The binder covers a helix and the neighbouring loops and strand on its target, a Streptomyces RelE/ParE family toxin from a type II toxin-antitoxin system. The helix offers mostly hydrophobic side chains, while the loops and strand offer backbone groups for hydrogen bonding.

The target's sequence is: MTATAPGYTHVFSVEARAEYQGLSPQDRALVDMAVGLLEKDPYPDKGTAPEGPDARRAFINGDLSLRYGVHRHHLVIAEINGRADRDFLFGSDR

The starting binder, a nanobody numbered sequentially along its chain, is: QVQLVESGGGLVQAGGSLRLSCAASGATGRIPVMTWFRQAPGKEREFVAAVYVERGDTTYLPSVKGRFTISRDNAKNTVYLQMSSLKPEDTAVYYCGGLGFSERDSYELEFYWGQGTQVTVSS

Structure prediction before any mutation:
């Protein structure tokens, strides 16, 4: 058996799963890759930022983001925000 | 600036094999996730395989698992897709992709696409 050490397994919140299902196939794949990366290291040196004491946020191409945290051995994906949501919530900057 | 360039596509008979290559340039370090997607005519682009470069973990589209192998050459910053037991339904444009750290914002990931290479599997 080779495998990623099973240090973290992701779980979507109800809201994040709904948001995920509404993404285009390409955006779902981007989220899948980012989640896979974070399962291996939830606290990379680059690519994510703290968002409060128990959560972090990762942006992908400035358009897509996910809010996540670690609880025991789970990577909990709490929110996924798409391009339209990002523009509405965070504004178009630059 | 990161650039991804695919090569190795072509025409092949069903049951045959083909190896795709993707060379990454312009990155100051390794891109942590390298991947292949494909898009058949009239269909949406779909994930095929990924390798997580630091640990070497791989994931595959279920329909290609056991037939396709993604691998990398760390020294050349190159990723490969070895395709075997090819079927007509594998006909598509294959795109290399990479999920890396943004050069512009250390709190952001950036996904890079290659230009694509055509694979045609004839019966």
């Amino acid at each position: 058996m080779t495998a990623t050490a099973p240090g973290y397994t992701h779980v979507f919140s109800v809201e994040a799963r709904a948001e995920y299902q509404g993404l285009s196939p390409q955006d779902r794949a981007l989220v899948d890759m980012a989640v896979g990366l974070l399962e291996k290291d939830p606290y990379p040196d680059k690519g994510t930022a703290p968002e409060g004491p128990d959560a972090r946020r990762a942006f992908i191409n400035g358009d897509l983001s996910l809010r996540y945290g670690v609880h025991r051995h789970h990577l909990v994906i709490a929110e996924i925000n798409g391009r339209a949501d990002r523009d509405f919530l965070f504004g178009s900057d630059r | 600036q990161v650039q991804l360039v695919e090569s190795g596509g072509g025409l092949v008979q069903a049951g045959g094999s083909l190896r795709l290559s993707c060379a990454a340039s312009g990155a100051t370090g390794r891109i942590p996730v390298m991947t292949w997607f494909r898009q058949a005519p009239g269909k949406e682009r779909e994930f095929v395989a990924a390798v997580y470069v630091e640990r070497g973990d791989t994931t595959y589209l279920p329909s290609v698992k056991g037939r396709f192998t993604i691998s990398r050459d760390n020294a050349k910053n190159t990723v490969y897709l070895q395709m075997s037991s090819l079927k007509p339904e594998d006909t598509a444009v294959y795109y290399c992709g990479g999920l890396g750290f943004s050069e512009r914002d250390s709190y952001e990931l950036e996904f890079y696409w290659g230009q694509g290479t055509q694979v045609t599997v004839s019966s």

None of these binders has been made or tested, so all structures and binding effects are predictions. Each variant carries replacements in the binder and is compared with the working design, the best one so far.

## Position 109

Leu109 in the binder's CDR3 loop touches the target's Gly47 and Ile60, and shares backbone hydrogen bonds with its Phe59 and Asn61. What comes of changing leucine 109 to phenylalanine?

Predicted binding is stronger, and this becomes the working design. The ring keeps those contacts and adds the target's Leu37, Thr48 and Ala58, probably filling space between helix, loop and strand that leucine leaves open.

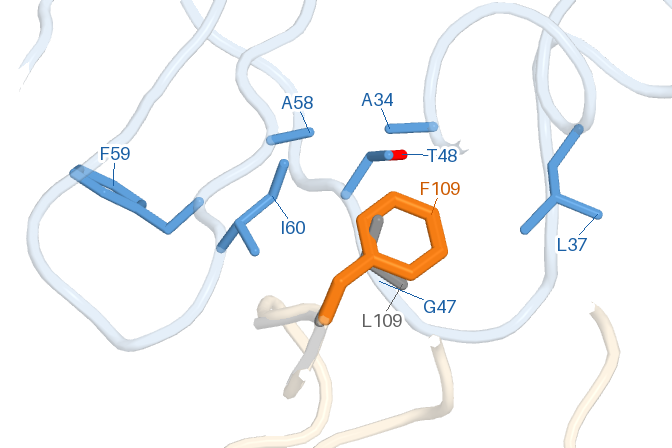
Leucine 109 to phenylalanine near target Leu37, Thr48, Ala58 and Ile60, with the old side chain gray, the new one orange and target residues blue. Throughout, dashed lines are the polar contacts of just the one model drawn; a bond that most other predictions lack is treated as absent in the text.

## Position 111

Further along CDR3, Phe111 rests on the target's Leu30 and Met33, its backbone hydrogen bonding to Asn61. How does phenylalanine 111 to leucine fare?

The variant is expected to be a much weaker binder, and no reliable pose emerges. Leucine is also hydrophobic, so the ring's size or flat shape may be what counts.

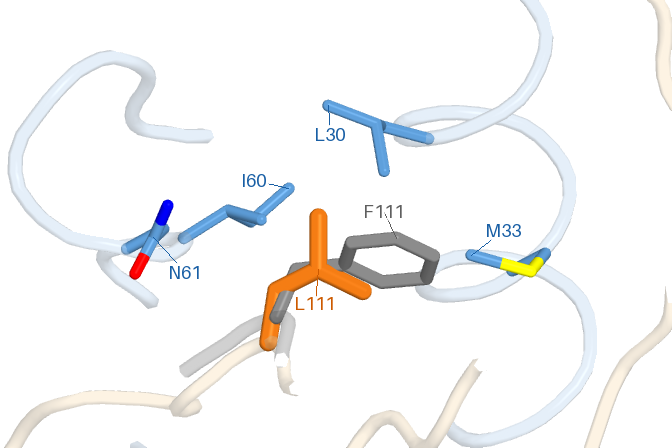
Phenylalanine 111 to leucine, with target Leu30, Met33 and Asn61.

## Position 108

The binder's Glu108 lies against the target's Phe59 and hydrogen bonds to its Gly62 backbone. What follows from glutamate 108 to proline?

Predicted binding is far weaker, and the binder cannot be placed with confidence. Proline restricts the backbone and may distort the stretch that pairs with the target's strand.

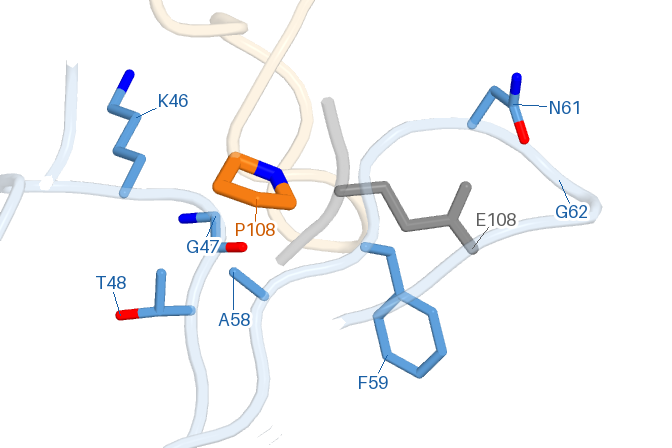
Glutamate 108 to proline, with target Phe59, Asn61 and Gly62.

## Positions 107 and 111

In CDR3, Tyr107 touches the target's Thr48 and Ala49, while Phe111 covers its Leu30 and Met33. What if tyrosine 107 to serine accompanies phenylalanine 111 to isoleucine?

A much weaker binder is expected. Ser107 only grazes the target, and Ile111 keeps the target's Leu30 but loses Met33. The previous result at 111 makes isoleucine a suspect, though this pair cannot apportion the blame.

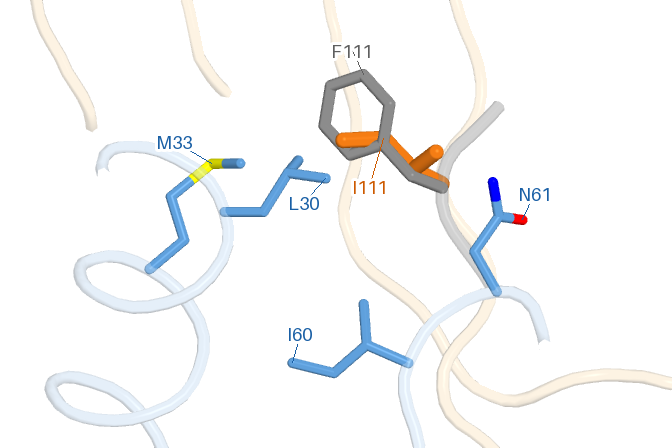
Phenylalanine 111 to isoleucine, with target Leu30, Met33 and Asn61.

## Positions 32 and 110

Pro32 in CDR1 contacts the target's Leu37, and Glu110 in CDR3 just brushes its Asn61. What do proline 32 to serine and glutamate 110 to aspartate do together?

Predicted binding is weaker. Both new residues touch what the old ones did, so the contacts offer no explanation.

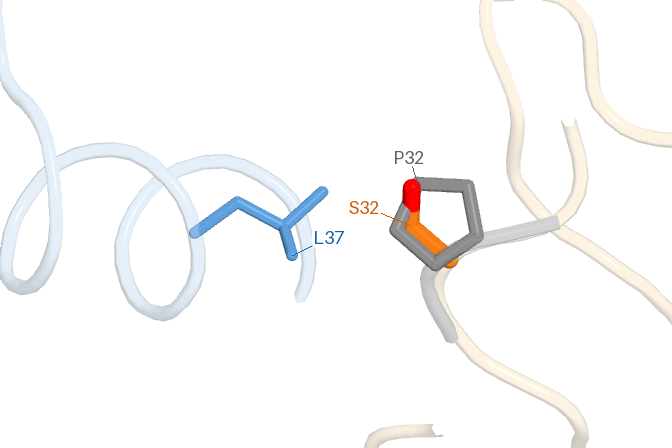
Proline 32 to serine, with target Leu37.

## Positions 32 and 33

The binder's Pro32 and Val33 both meet the target's Leu37, and the valine also meets its Met33. How does the helix take proline 32 to tryptophan with valine 33 to tyrosine?

The pair makes predicted binding much weaker. Both rings touch the target's Leu37, but Tyr33 misses its Met33, and the binder's Tyr52 and Arg55 lose helix contacts. The added bulk probably pushes CDR2 away.

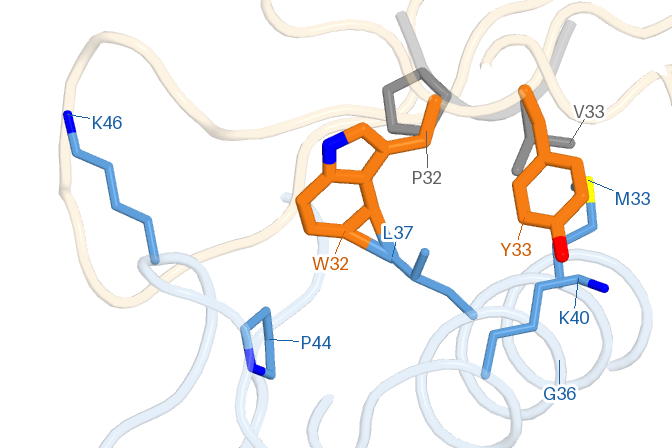
Proline 32 to tryptophan and valine 33 to tyrosine, with target Met33, Gly36, Leu37 and Lys40.

## Position 107

The binder's Tyr107 lies on the target's Thr48 and Ala49. What is the effect of tyrosine 107 to leucine?

This variant is expected to be a weaker binder. Leucine retains only the Ala49 contact, and the binder's framework Phe47 leaves the target's Ala29. Leucine may suit this spot poorly, which need not mean that a ring is required.

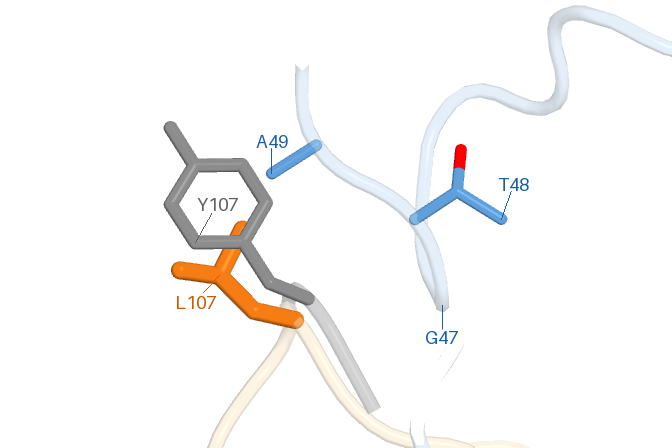
Tyrosine 107 to leucine, with target Gly47, Thr48 and Ala49.

## Positions 33 and 111

The binder's Val33 and Phe111 share the target's Met33, and touch its Leu37 and Leu30 respectively. What happens with valine 33 to tyrosine plus phenylalanine 111 to leucine?

Predicted binding is far weaker, with no dependable pose. Leu111 does this by itself, so little is learned about the tyrosine.

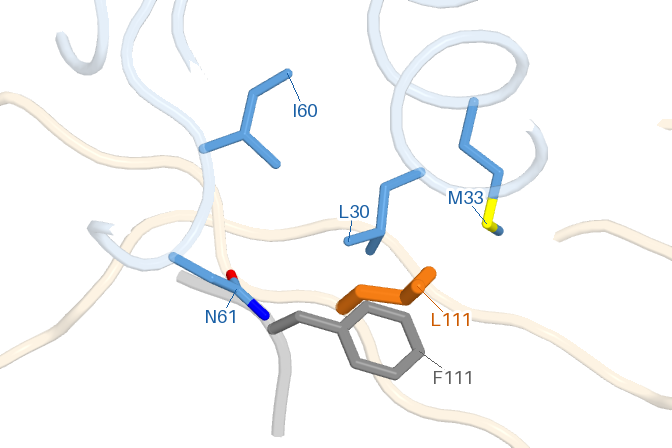
Phenylalanine 111 to leucine, with target Leu30, Met33 and Ile60.

## Positions 55 and 101

Arg55 in CDR2 hydrogen bonds to the target's Gly36 backbone and lies against its Lys40. Phe101 in CDR3 touches the target's Lys46 and Gly47. Where do arginine 55 to aspartate and phenylalanine 101 to isoleucine lead?

The result is expected to be a stronger binder and becomes the working design. Asp55 forms a salt bridge with the target's Lys40, while Ile101 keeps only Lys46. The binder also gains a backbone hydrogen bond from Tyr107 to target Thr48 and a salt bridge from Glu108 to target Arg86. Trading like charges for opposite ones at Lys40 is a plausible cause, but neither replacement is tried alone.

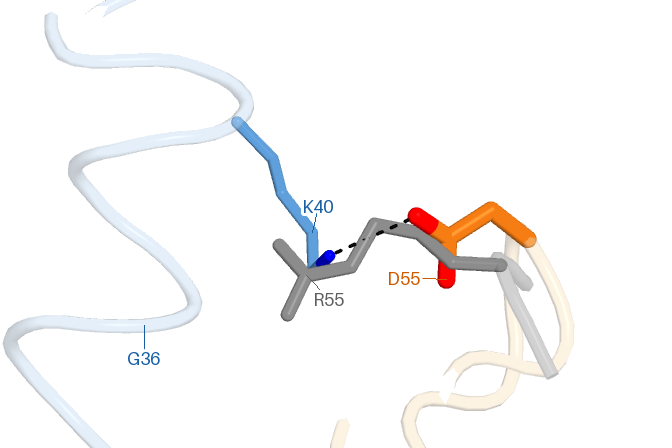
Arginine 55 to aspartate, with target Gly36 and Lys40.

## Positions 101 and 108

The binder's Ile101 touches the target's Lys46, and Glu108 meets its Phe59 and Arg86. What about isoleucine 101 to tyrosine with glutamate 108 to valine?

Predicted binding is weaker. Tyr101 adds the target's Gly47 and Val108 adds its Asn61, but the Arg86 salt bridge and the backbone bond to Thr48 disappear. The loop may sit less well, through either replacement.

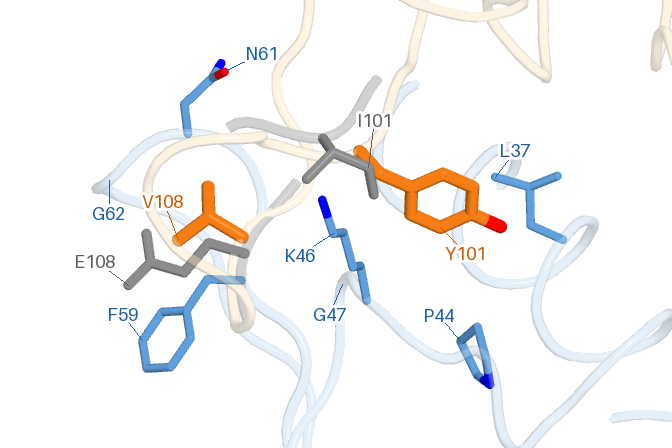
Isoleucine 101 to tyrosine and glutamate 108 to valine, with target Lys46, Gly47, Phe59 and Asn61.

## Positions 104 and 111

Arg104 in CDR3 skims the target's Asn61 and Gly62, while Phe111 sits on its Leu30 and Met33. How do arginine 104 to lysine and phenylalanine 111 to asparagine compare?

Together they are expected to give a much weaker binder. Lys104 makes no lasting contact. Asn111 hydrogen bonds to the target's Asn61 but loses its Met33, and the binder's Phe109 slips off target Leu37. Lost hydrophobic packing is the likelier cause.

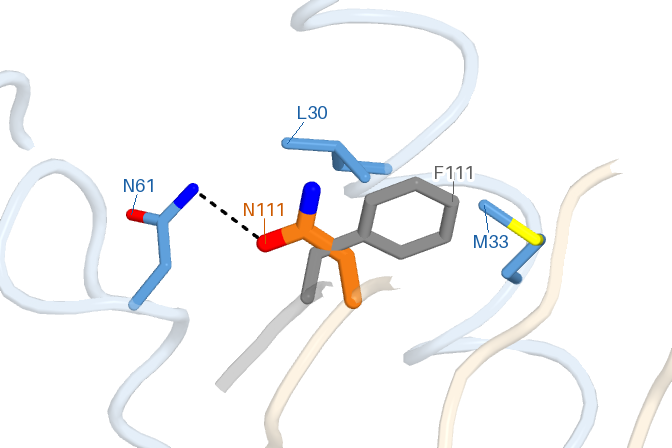
Phenylalanine 111 to asparagine, with target Leu30, Met33 and Asn61.

## Positions 33 and 107

The binder's Val33 contacts the target's Met33 and Leu37, and Tyr107 contacts its Thr48 and Ala49. What results from valine 33 to asparagine and tyrosine 107 to valine?

Predicted binding is far weaker, and the pose is uncertain. A polar amide probably suits the hydrophobic helix poorly, though Val107 may contribute.

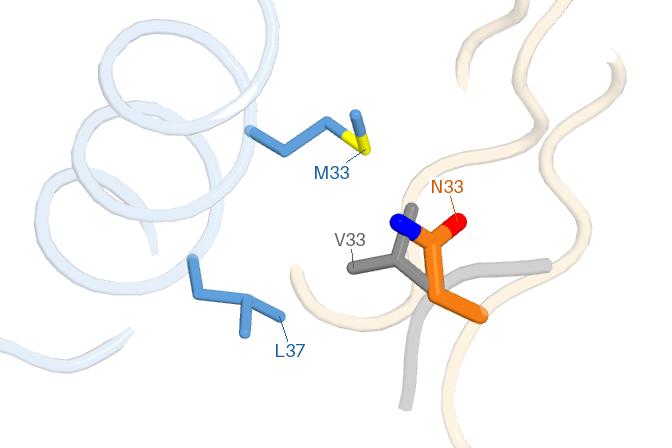
Valine 33 to asparagine, laid onto the earlier design's pose, with target Met33 and Leu37.

## Positions 109 and 111

The binder's Phe109 nestles among the target's Leu37, Gly47, Thr48, Ala58 and Ile60, and Phe111 covers its Leu30 and Met33. What if phenylalanine 109 to tyrosine joins phenylalanine 111 to serine?

A weaker binder is expected. Tyr109 loses the target's Thr48, and Ser111 loses its Met33 while adding a hydrogen bond to Asn61. New polar contacts apparently fail to repay the lost packing.

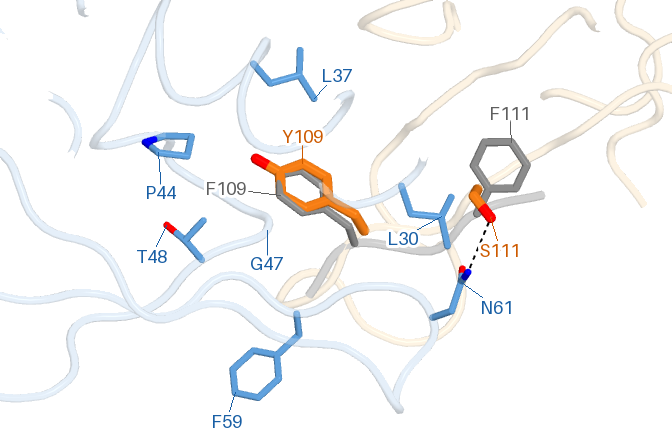
Phenylalanine 109 to tyrosine and phenylalanine 111 to serine, with target Leu30, Leu37, Thr48 and Asn61.

## Position 108 and charge

The binder's Glu108 lies on the target's Phe59 and pairs with its Arg86. What does reversing the charge, glutamate 108 to arginine, do?

Predicted binding is about the same, and the working design stays. Arginine keeps the target's Phe59 and hydrogen bonds to its Asn61 backbone. The salt bridge therefore seems dispensable when another long polar side chain stands in.

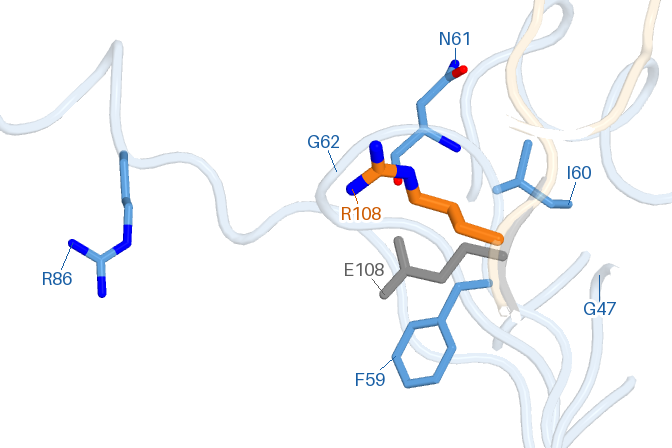
Glutamate 108 to arginine, with target Phe59, Asn61 and Arg86.

## Positions 106 and 108

Ser106 in CDR3 shares a backbone hydrogen bond with the target's Gly47, and Glu108 meets its Phe59 and Arg86. How does serine 106 to asparagine fare alongside glutamate 108 to leucine?

The variant is expected to be a weaker binder. Contacts with the target's Gly47 and Phe59 persist, but the salt bridge and the backbone bond to Thr48 go. Unlike arginine, leucine offers no side-chain hydrogen bond in return, which may matter.

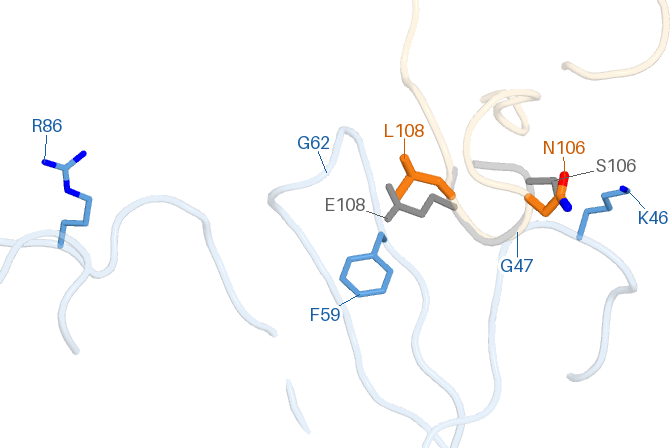
Serine 106 to asparagine and glutamate 108 to leucine, with target Gly47, Phe59 and Arg86.

## Position 106

The binder's Ser106 holds the target's Gly47 through its backbone. What does serine 106 to asparagine do alone?

Predicted binding is essentially unchanged, so it is not kept. Asn106 retains that bond and touches the target's Lys46, while the Thr48 backbone bond and Arg86 salt bridge lapse. This points to Leu108 as the previous variant's liability.

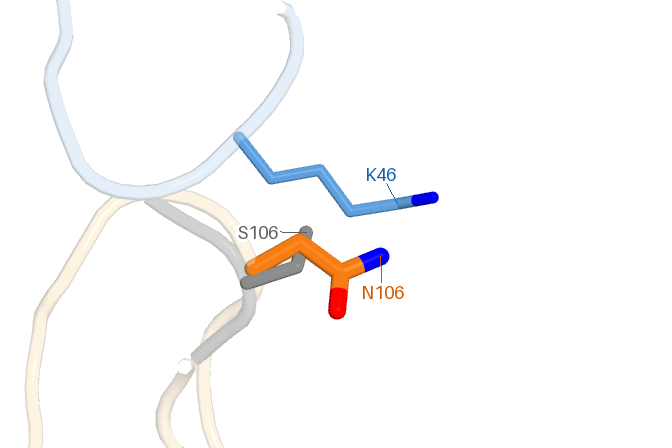
Serine 106 to asparagine, with target Lys46.

## Position 106 and charge

The binder's Ser106 bonds to the target's Gly47, next to its Lys46. What comes of serine 106 to aspartate?

Predicted binding again stays level, and the working design stands. Asp106 forms a salt bridge with the target's Lys46, but the binder's Tyr107 loses its backbone bond to target Thr48. The two changes may cancel.

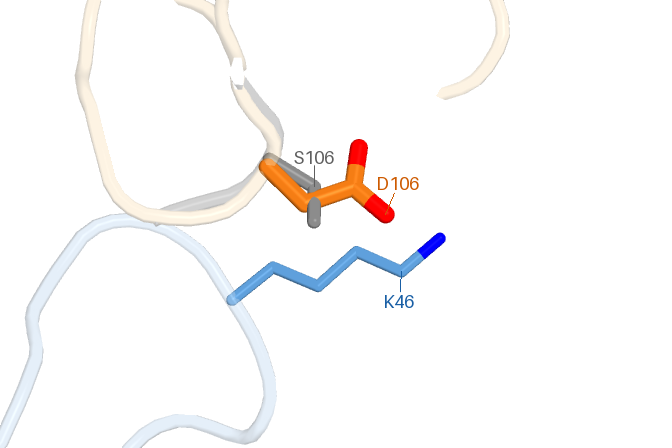
Serine 106 to aspartate, with target Lys46.

## Positions 106 and 107

The binder's Ser106 and Tyr107 make backbone bonds to the target's Gly47 and Thr48, with the tyrosine also resting on Thr48 and Ala49. What happens when serine 106 to aspartate is paired with tyrosine 107 to serine?

Predicted binding is stronger, and both replacements are kept. The packing at 107 goes, but the salt bridge to target Lys46 now coexists with both backbone bonds. Since aspartate alone is neutral, serine makes the difference in this setting, perhaps by letting the loop settle closer.

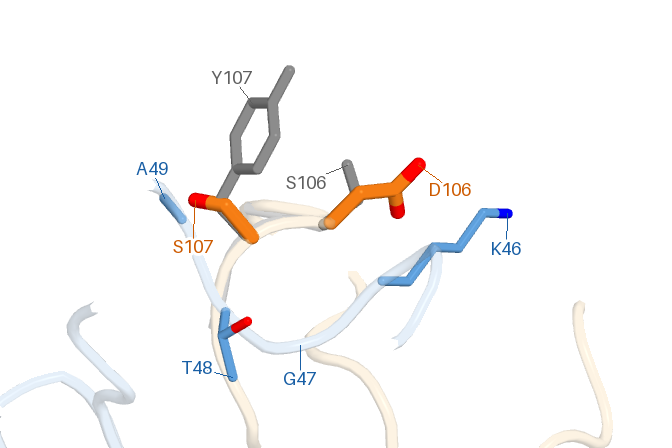
Serine 106 to aspartate and tyrosine 107 to serine, with target Lys46, Gly47, Thr48 and Ala49.

## What this target wants

The best design overall is: QVQLVESGGGLVQAGGSLRLSCAASGATGRIPVMTWFRQAPGKEREFVAAVYVEDGDTTYLPSVKGRFTISRDNAKNTVYLQMSSLKPEDTAVYYCGGLGISERDDSEFEFYWGQGTQVTVSS

It carries Asp55, Ile101, Asp106, Ser107 and Phe109. Its modelled interface is confident, and it is expected to be a much stronger binder than the start.

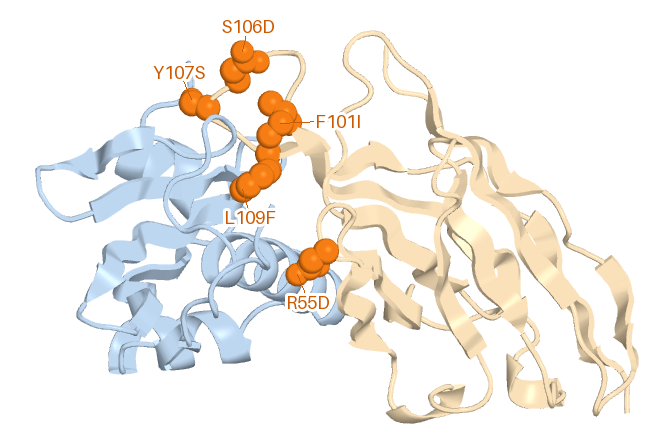
The whole final complex, with the target pale blue, the binder pale orange and side chains that differ from the start as orange spheres.

The predictions favor hydrophobic cover for the target's Leu30, Met33 and Leu37. In the binder, that means phenylalanine at 109 and 111, with compact Pro32 and Val33 alongside. Every variant that gives up Phe111 has weaker predicted binding.

Around this core, they favor acidic side chains facing the target's lysines: binder Asp55 and Asp57 at Lys40, and Asp106 at Lys46. Asp55 is only tried together with Ile101, and Asp106 helps only with small Ser107 beside it. Binder position 108 appears to need a long polar side chain, of either charge.

The favored CDR3 also keeps its backbone hydrogen bonds to the target's Gly47, Thr48, Phe59 and Asn61. In the binder, the predictions argue against proline or leucine at 108, leucine at 107, paired bulky rings at 32 and 33, and smaller side chains at 111.